# Antibody substitutions at an interface with SurA

The target was the PpiC domain of the chaperone SurA from Buchnera aphidicola subsp. Schizaphis graminum.

Target sequence: TTEFHIQHCLIRPSVILDDKQAKNSIYYIYNNIKNKKYSFDYAVQKLSHDVYSSHKKGDLGWISTDFFSNDFRNFLTDLRKNEISKPIKSNFGWHIIKLLD

Starting antibody Fv, with VH and VL each numbered sequentially: VH: EVQLVESGGGLVQPGGSLRLSCAASGFTFSNYFMNWVRQAPGKGLEWVGQIPNRFYRYTTHYAESVKGRFTISRDDSKNSLYLQMNSLKTEDTAVYYCARNKEGGRSIAYWGQGTTVTVSS VL: DIVMTQTPLSLSVTPGQPASISCKSSQSLVYQGVHFFLNWVLQKPGQSPQRLIYEVFKRASGVPDRFSGSGSGTDFTLKISRVEAEDVGVYYCMQSLLTSTFGQGTKLEIK

This is the structural model for those sequences.
């Protein structure tokens, strides 16, 4: 299994935030990072719903991409160091992935 | 149907070791965070610890009362959760429950029937 | 560690009457304004614990609508609008933010 060193920003659906709203939120965050309104690190610190990693700048260490589609896994091989992905959905919610290596 | 079956409980002397197992079935075990929760005789529930899935690299968390003495592990290929208990104390006497989180959530949703550990001389 | 404090620790209730259990946490259990990490668990006599309410407000499958949860921040309440004999047991609040911690439990008995 191929592993990547990644950070992520997560927006998770909840009792008051449905999947469509979570999707809209992560795309809003993605666009703001791309338009340099704020950094990925800021988005993780202030906006990420992942309690496990938000205090670690979203750093998940070396992980397998088995939780994502094969197309996204292949897309990661084309991503450059320190680039962010388009939003992607998993069983945990909506992610922006930043490749560290 | 979700099933969690604990085993490995028994009588052990203080300072001893014991390994508990939990066999899981009826769901995709590898996707779920798993917990151990215990209950001393006549007392309330006490969370022992949690092991997340591979996405979080199985990074465990423990209650302060068991840190350094207990180790949670899992074998996703065998649908099994384990609790290795070392340096056991009489206050570790309890029923030990295997517990699974809700899909995609952090709350405990399913509980096993428990296995009894008795630590006494 | 997040400390969970329940009051009262014991309730004796006449059937048909309401009951209310309070739970306080030492830290906010509302994360990012939209995630609620407070849960309620019931342990009936001689049984394993079972999930009652999660995300403060949501009833688990099979839980009657006479059970409701409310609260935010550090203060949470479980209410039973009409207590029935089958409701006897020990009720625990539980936080599930990163680790988990249970309150001391509230024993509900029928008067």
């Amino acid at each position: 299994t191929t592993e990547f060193h990644i950070q992520h920003c997560l927006i998770r659906p909840s009792v008051i935030l449905d999947d469509k709203q979570a999707k809209n939120s992560i795309y809003y965050i993605y666009n703001n990072i791309k338009n340099k309104k704020y950094s990925f690190d800021y988005a993780v610190q202030k906006l990420s719903h992942d309690v496990y990693s938000s205090h670690k700048k979203g750093d998940l260490g070396w992980i397998s991409t088995d939780f994502f589609s094969n197309d996204f896994r292949n897309f990661l091989t084309d991503l450059r160091k320190n680039e962010i992905s388009k939003p992607i959905k998993s069983n945990f919610g909506w992610h922006i992935i930043k490749l560290l290596d | 149907e979700v099933q969690l079956v604990e085993s490995g409980g028994g009588l052990v002397q203080p300072g001893g070791s014991l390994r508990l197992s939990c066999a899981a079935s009826g769901f995709t075990f590898s996707n779920y965070f798993m917990n151990w929760v215990r209950q001393a005789p006549g007392k309330g529930l006490e969370w022992v610890g949690q092991i997340p899935n591979r996405f979080y690299r199985y990074t465990t968390h423990y209650a302060e009362s068991v840190k350094g003495r207990f180790t949670i592990s899992r074998d996703d290929s065998k649908n099994s959760l384990y609790l290795q208990m070392n340096s056991l104390k009489t206050e570790d006497t309890a029923v030990y429950y295997c517990a699974r989180n809700k899909e995609g959530g952090r709350s405990i949703a399913y509980w096993g029937q428990g296995t009894t550990v008795t630590v006494s001389s | 560690d997040i400390v969970m404090t329940q009051t009262p620790l014991s309730l004796s209730v006449t059937p048909g009457q309401p009951a209310s259990i309070s739970c306080k946490s030492s830290q906010s259990l509302v994360y990012q304004g939209v995630h609620f990490f407070l849960n309620w668990v019931l342990q009936k006599p001689g049984q394993s614990p079972q999930r009652l309410i999660y995300e403060v407000f949501k009833r688990a499958s099979g839980v009657p609508d006479r059970f409701s949860g409310s609260g935010s921040g550090t203060d949470f309440t479980l209410k039973i609008s009409r207590v029935e004999a089958e409701d006897v047991g020990v009720y625990y609040c539980m936080q599930s933010l990163l680790t988990s911690t249970f309150g001391q439990g509230t024993k509900l008995e029928i008067k």

All structures and binding effects described here were predicted by computation rather than measured.

## Round 1: VL F37H

VL Phe37, in CDR-L1, rested against target Val51. Introduced into the starting design, the first parent, F37H produced a large loss in predicted binding. The variant could not be placed reliably on the target and was dropped. Histidine is smaller and more polar than phenylalanine, so it probably made a poorer neighbour for valine.

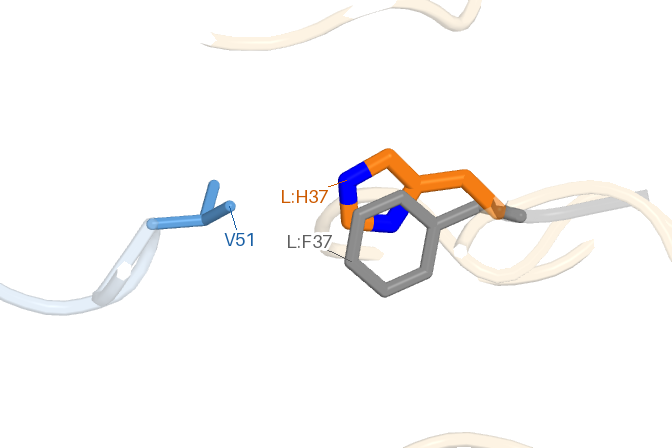
VL F37H beside target Val51, with the old side chain gray, the new one orange and the target blue. In every panel, a dashed line is a polar contact in that particular model; the text goes by what most predictions agree on, which may be fewer bonds.

## Round 2: VL Y31Q

VL Tyr31, also in CDR-L1, lay against target His49 and Val51 and hydrogen-bonded to Ser54. In a word, the prediction for Y31Q was worse. No dependable model of the complex emerged, and the parent stayed. A flexible, polar amide may have been a poor replacement for the ring's nonpolar surface.

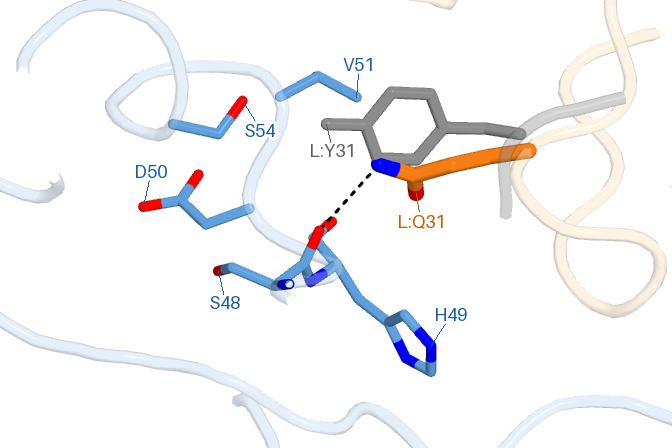
VL Y31Q with target His49, Val51 and Ser54.

## Round 3: VL V34I

In CDR-L1, VL Val34 touched target Ile16 while its backbone hydrogen-bonded to Ser14. With V34I introduced, the computed verdict for binding was severe impairment. The new contacts were uncertain, and valine was kept. Isoleucine adds only one carbon, which suggested little spare room where this loop met the target.

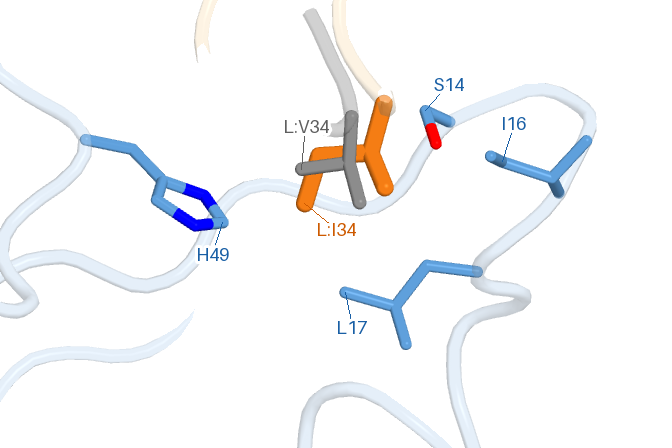
VL V34I with target Ser14, Ile16 and Leu17.

## Round 4: VH Y56L + VL V34T

VH Tyr56, in CDR-H2, hydrogen-bonded to target Asp50 and nestled among Asp50, Tyr52, Leu60 and Phe92. VL Val34 met target Ser14 and Ile16. The modelled interface for Y56L + V34T was far worse than that of the parent, which was retained.

No convincing bound structure was obtained. Leucine removed an aromatic ring and its hydroxyl, while threonine put a polar group at a nonpolar contact. Either or both could have been responsible.

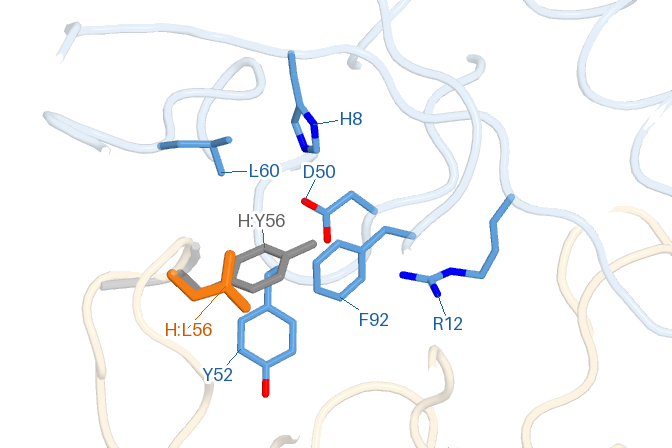
VH Y56L, laid onto the parent's pose, with target Asp50, Tyr52, Leu60 and Phe92.

## Round 5: VL Y31L

Leucine replaced VL Tyr31, the partner of target His49, Val51 and Ser54. When the binder took on Y31L, its predicted engagement with the target was roughly preserved, and the parent kept tyrosine.

VL Leu31 still touched His49 but gave up Val51 and the hydrogen bond to Ser54. The contacts of VL Gln32 with target His49 and VL Phe37 with target Val51 also disappeared. Given the glutamine result, suitably shaped nonpolar packing seemed to matter more here than the hydrogen bond.

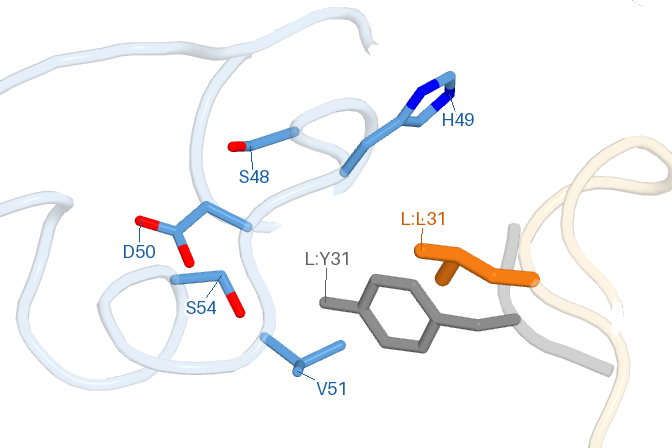
VL Y31L with target His49, Val51 and Ser54.

## Round 6: VL H35L

VL His35, in CDR-L1, sat against target Arg12, Ser14 and His49, forming hydrogen bonds to His49 and the Arg12 backbone. Against the parent, H35L was predicted to leave a much poorer binder. Its position on the target was unresolved, and histidine stayed. Leucine's side chain cannot form hydrogen bonds, so it probably left polar partners unsatisfied.

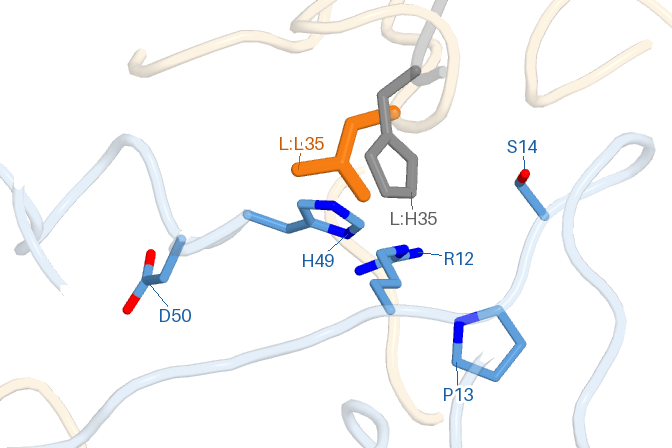
VL H35L with target Arg12, Ser14 and His49.

## Round 7: VH Y56F

VH Tyr56 hydrogen-bonded to target Asp50 and also touched Tyr52, Leu60 and Phe92. Introduced into the parent, Y56F produced a steep loss in predicted binding and was set aside. The complex could not be modelled with confidence. Because only the hydroxyl was removed, losing the bond to Asp50 was the likeliest explanation.

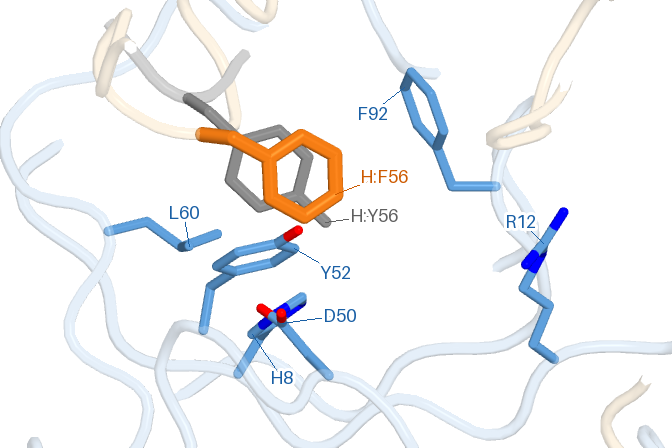
VH Y56F with target Asp50, Tyr52, Leu60 and Phe92.

## Round 8: VH F55S

VH Phe55, in CDR-H2, occupied a patch formed by target His8, Leu60, Ile63, Phe67, Phe68 and Phe92. Summed up briefly, the prediction for F55S was far worse. It yielded no trustworthy binding geometry, and phenylalanine remained. Small, polar serine presumably could not cover this broad, mostly hydrophobic surface.

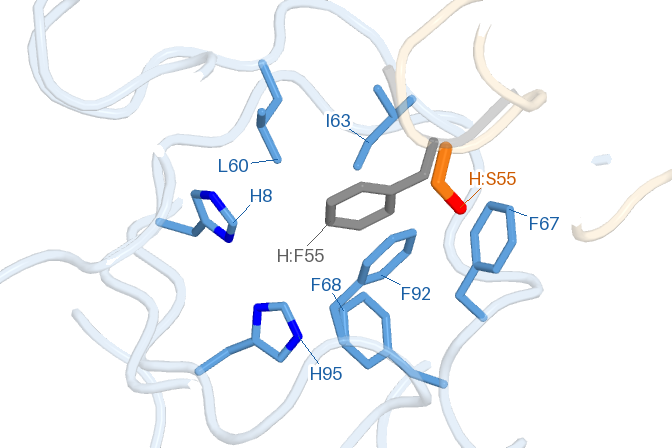
VH F55S, laid onto the parent's pose, with target His8, Leu60, Ile63, Phe67, Phe68 and Phe92.

## Round 9: VL Y31N + VL L98W

VL Tyr31 contacted target His49, Val51 and Ser54, while VL Leu98, in CDR-L3, leaned on target Val51 and Tyr52. With Y31N + L98W, the computed verdict for binding was marked impairment, and neither was kept.

The variant had no reliable placement. Asparagine may have supplied too little nonpolar surface, or tryptophan may have crowded Val51, but their effects could not be separated.

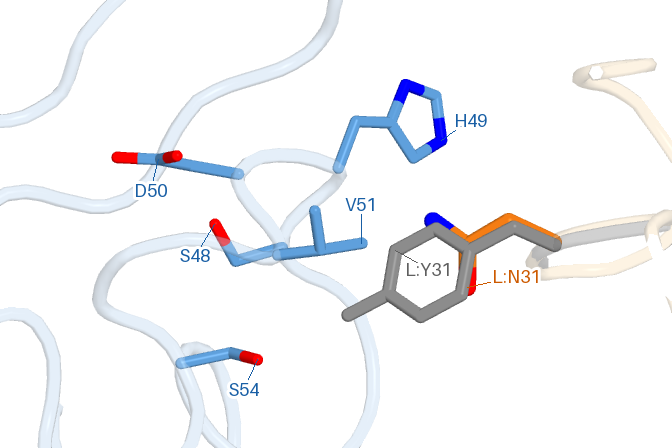
VL Y31N with target His49, Val51 and Ser54.

## Round 10: VH F33W + VL F36W

VH Phe33, in CDR-H1, touched target Tyr52, and VL Phe36, in CDR-L1, covered target Val15 and Ile16. The predicted interface for F33W + F36W was much worse than that of the parent, so both phenylalanines stayed. How the variant would sit was unclear. The larger rings may not have fitted, although neither was tested alone.

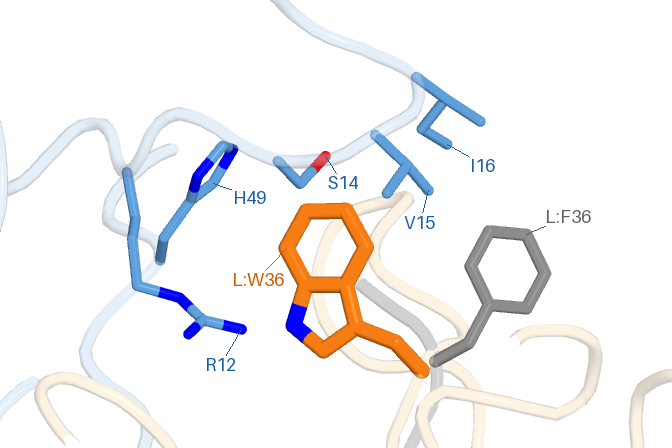
VL F36W with target Val15 and Ile16 and their neighbours.

## Round 11: VL Q32R

VL Gln32, in CDR-L1, hydrogen-bonded to the backbone of target Lys46 and Ser48 and lay against Leu47 and His49. When the binder took on Q32R, its predicted engagement was enhanced, and this variant became the parent.

VL Arg32 kept those backbone bonds, added one to target Gln45, and rested against Lys46 and His49. Its length and multiple hydrogen-bond donors probably suited the carbonyl oxygens exposed at the end of this target helix.

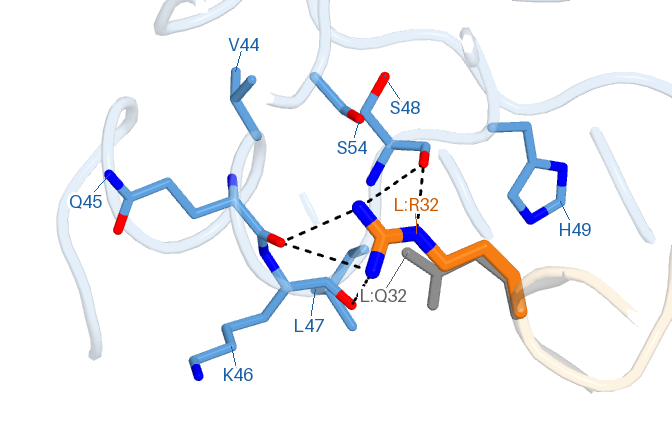
VL Q32R with target Gln45, Lys46, Leu47, Ser48 and His49.

## Round 12: VH R54G

VH Arg54, in CDR-H2, hydrogen-bonded to target Thr1 in the parent. In the starting design it had instead formed a salt bridge with target Glu3 and touched Phe67. Against the parent, R54G was predicted to leave a better binder, and it was carried forward.

VH Gly54 only grazed target Ile63 and Phe67, so its contacts did not explain the gain. Removing a bulky side chain or freeing the backbone may have helped the loop settle.

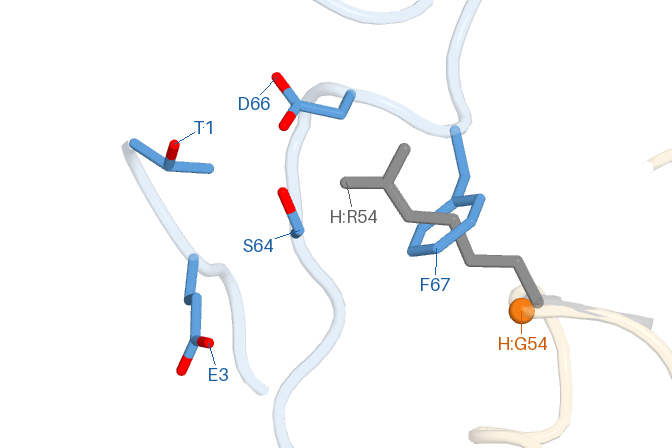
VH R54G with target Thr1, Glu3 and Phe67.

## Round 13: VH K102P

VH Lys102, in CDR-H3, had no consistent contact with the target. Introduced into the parent, K102P produced essentially no net change in predicted binding and was not adopted.

Proline likewise found no steady partner. Elsewhere, VH Glu103 came against target Asn91 and VL Glu55 against target Val15, a reminder that added contacts need not improve a prediction.

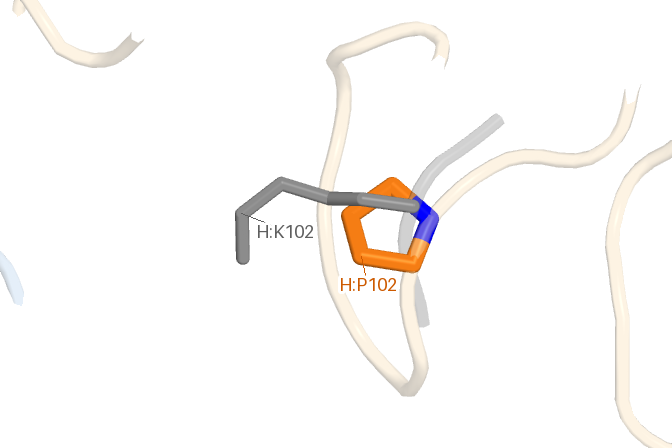
VH K102P, with no target residue close enough to be drawn.

## Round 14: VH P52L

VH Pro52, in CDR-H2, had touched target Tyr52 at the start but made no steady contact in the current parent. In a word, the prediction for P52L was better, and the variant became the parent. VH Leu52 packed against target Tyr52, probably because its longer nonpolar side chain reached the ring more easily.

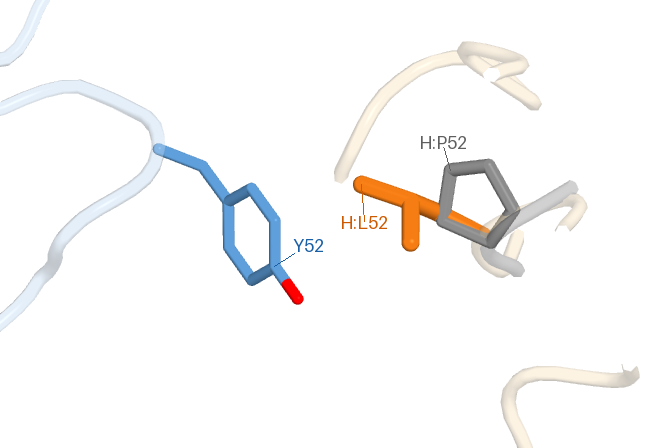
VH P52L with target Tyr52.

## Round 15: VH N53I + VL A60S

VH Asn53, in CDR-H2, only brushed target Phe92, and VL Ala60, in CDR-L2, had no regular target partner. With N53I + A60S, the computed verdict for binding was improvement, and both entered the parent.

VH Ile53 settled against Phe92, while VL Ser60 remained without steady contact. The contacts of VH Phe33 with target Phe92 and VH Phe55 with target His95 were lost. Hydrophobic packing by isoleucine was a plausible contributor, but neither substitution was tested separately, so the gain belonged to the pair.

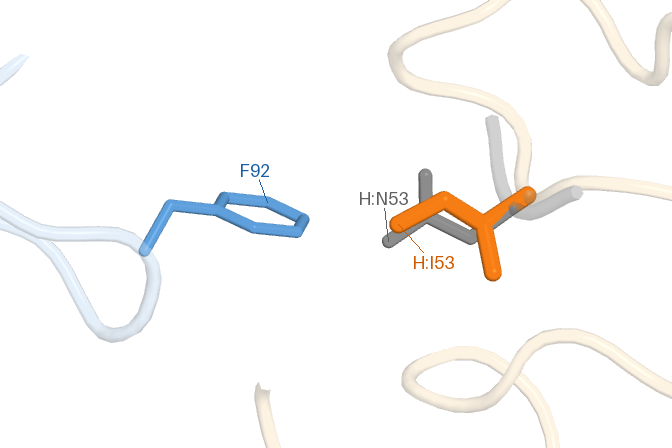
VH N53I with target Phe92.

## Round 16: VL Y31I

VL Tyr31 still lay against target His49 and Val51 and hydrogen-bonded to Ser54. The modelled interface for Y31I was far worse than that of the parent, so tyrosine stayed.

No credible arrangement of the complex emerged. Leucine had been tolerated, albeit in an earlier parent, so hydrophobicity alone seemed insufficient. Unlike leucine and tyrosine, isoleucine branches next to the backbone, which may have disturbed the loop.

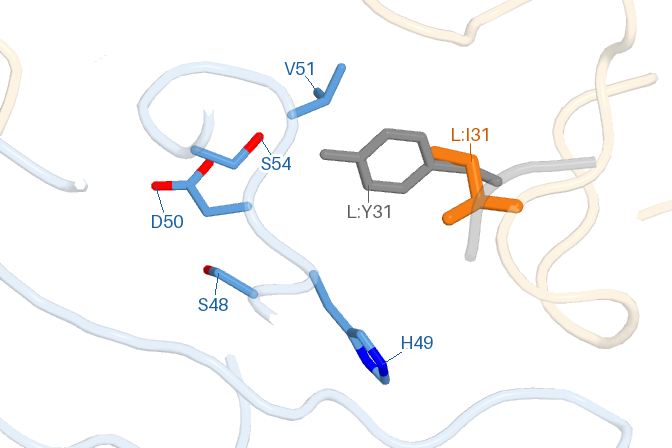
VL Y31I, laid onto the parent's pose, with target His49, Val51 and Ser54.

## Round 17: VH Y56K + VL V34L

VH Tyr56 hydrogen-bonded to target Asp50 amid Tyr52, Leu60 and Phe92. VL Val34 bonded through its backbone to target Ser14 and touched Ile16 and Leu17. When the binder took on Y56K + V34L, its predicted engagement was greatly impaired, and the parent stood.

The new contacts could not be established. Lysine might pair with aspartate but lacks tyrosine's ring, and leucine may have crowded the valine site. The share of each remained unknown.

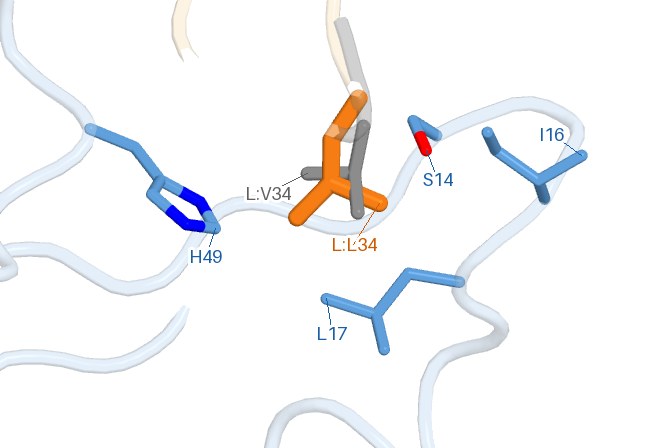
VL V34L with target Ser14, Ile16 and Leu17.

## The best design and what the predictions favored

The best design came from round 15 and carried VH P52L + N53I + R54G and VL Q32R + A60S. Its predicted binding was far better than that of the starting design, and its interface was modelled with confidence.

Final sequence: VH: EVQLVESGGGLVQPGGSLRLSCAASGFTFSNYFMNWVRQAPGKGLEWVGQILIGFYRYTTHYAESVKGRFTISRDDSKNSLYLQMNSLKTEDTAVYYCARNKEGGRSIAYWGQGTTVTVSS VL: DIVMTQTPLSLSVTPGQPASISCKSSQSLVYRGVHFFLNWVLQKPGQSPQRLIYEVFKRSSGVPDRFSGSGSGTDFTLKISRVEAEDVGVYYCMQSLLTSTFGQGTKLEIK

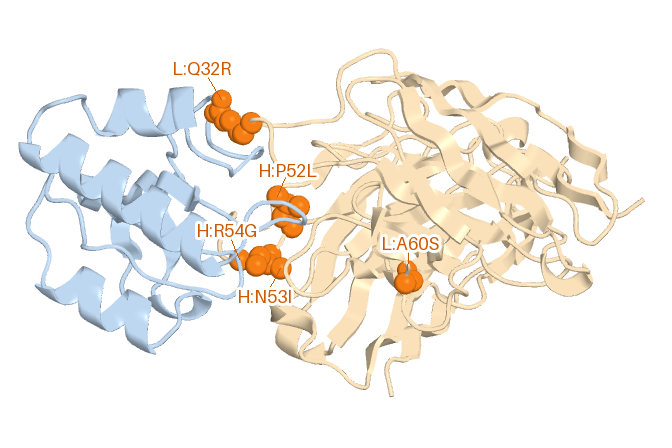
The final complex, with the target pale blue, the binder pale orange and side chains that differ from the start as orange spheres.

In VH, the predictions favored a largely hydrophobic CDR-H2. Phe55 covered target His8, Leu60, Phe68 and Phe72, while VH Tyr56 supplied both a ring and a hydroxyl for target Asp50. Around them, the preferred VH residues were Leu52 against target Tyr52, glycine over arginine at 54, and Ile53 against target Phe92, the last supported only in combination with VL Ser60.

In VL, they favored a closely fitted CDR-L1, with Arg32 donating hydrogen bonds to the target's helix end and His35 bonding to target Arg12 and His49. Compact VL Val34 suited target Ile16 and Leu17, VL position 31 accepted tyrosine or leucine, and position 37 preferred phenylalanine to histidine.

The predictions argued against removing the VH Phe55 ring or the VH Tyr56 hydroxyl. In VL, they disfavored leucine at 35, extra bulk at 34, and an amide or isoleucine at 31. Tryptophans at existing nonpolar contacts also fared poorly, though they were tried only in paired substitutions.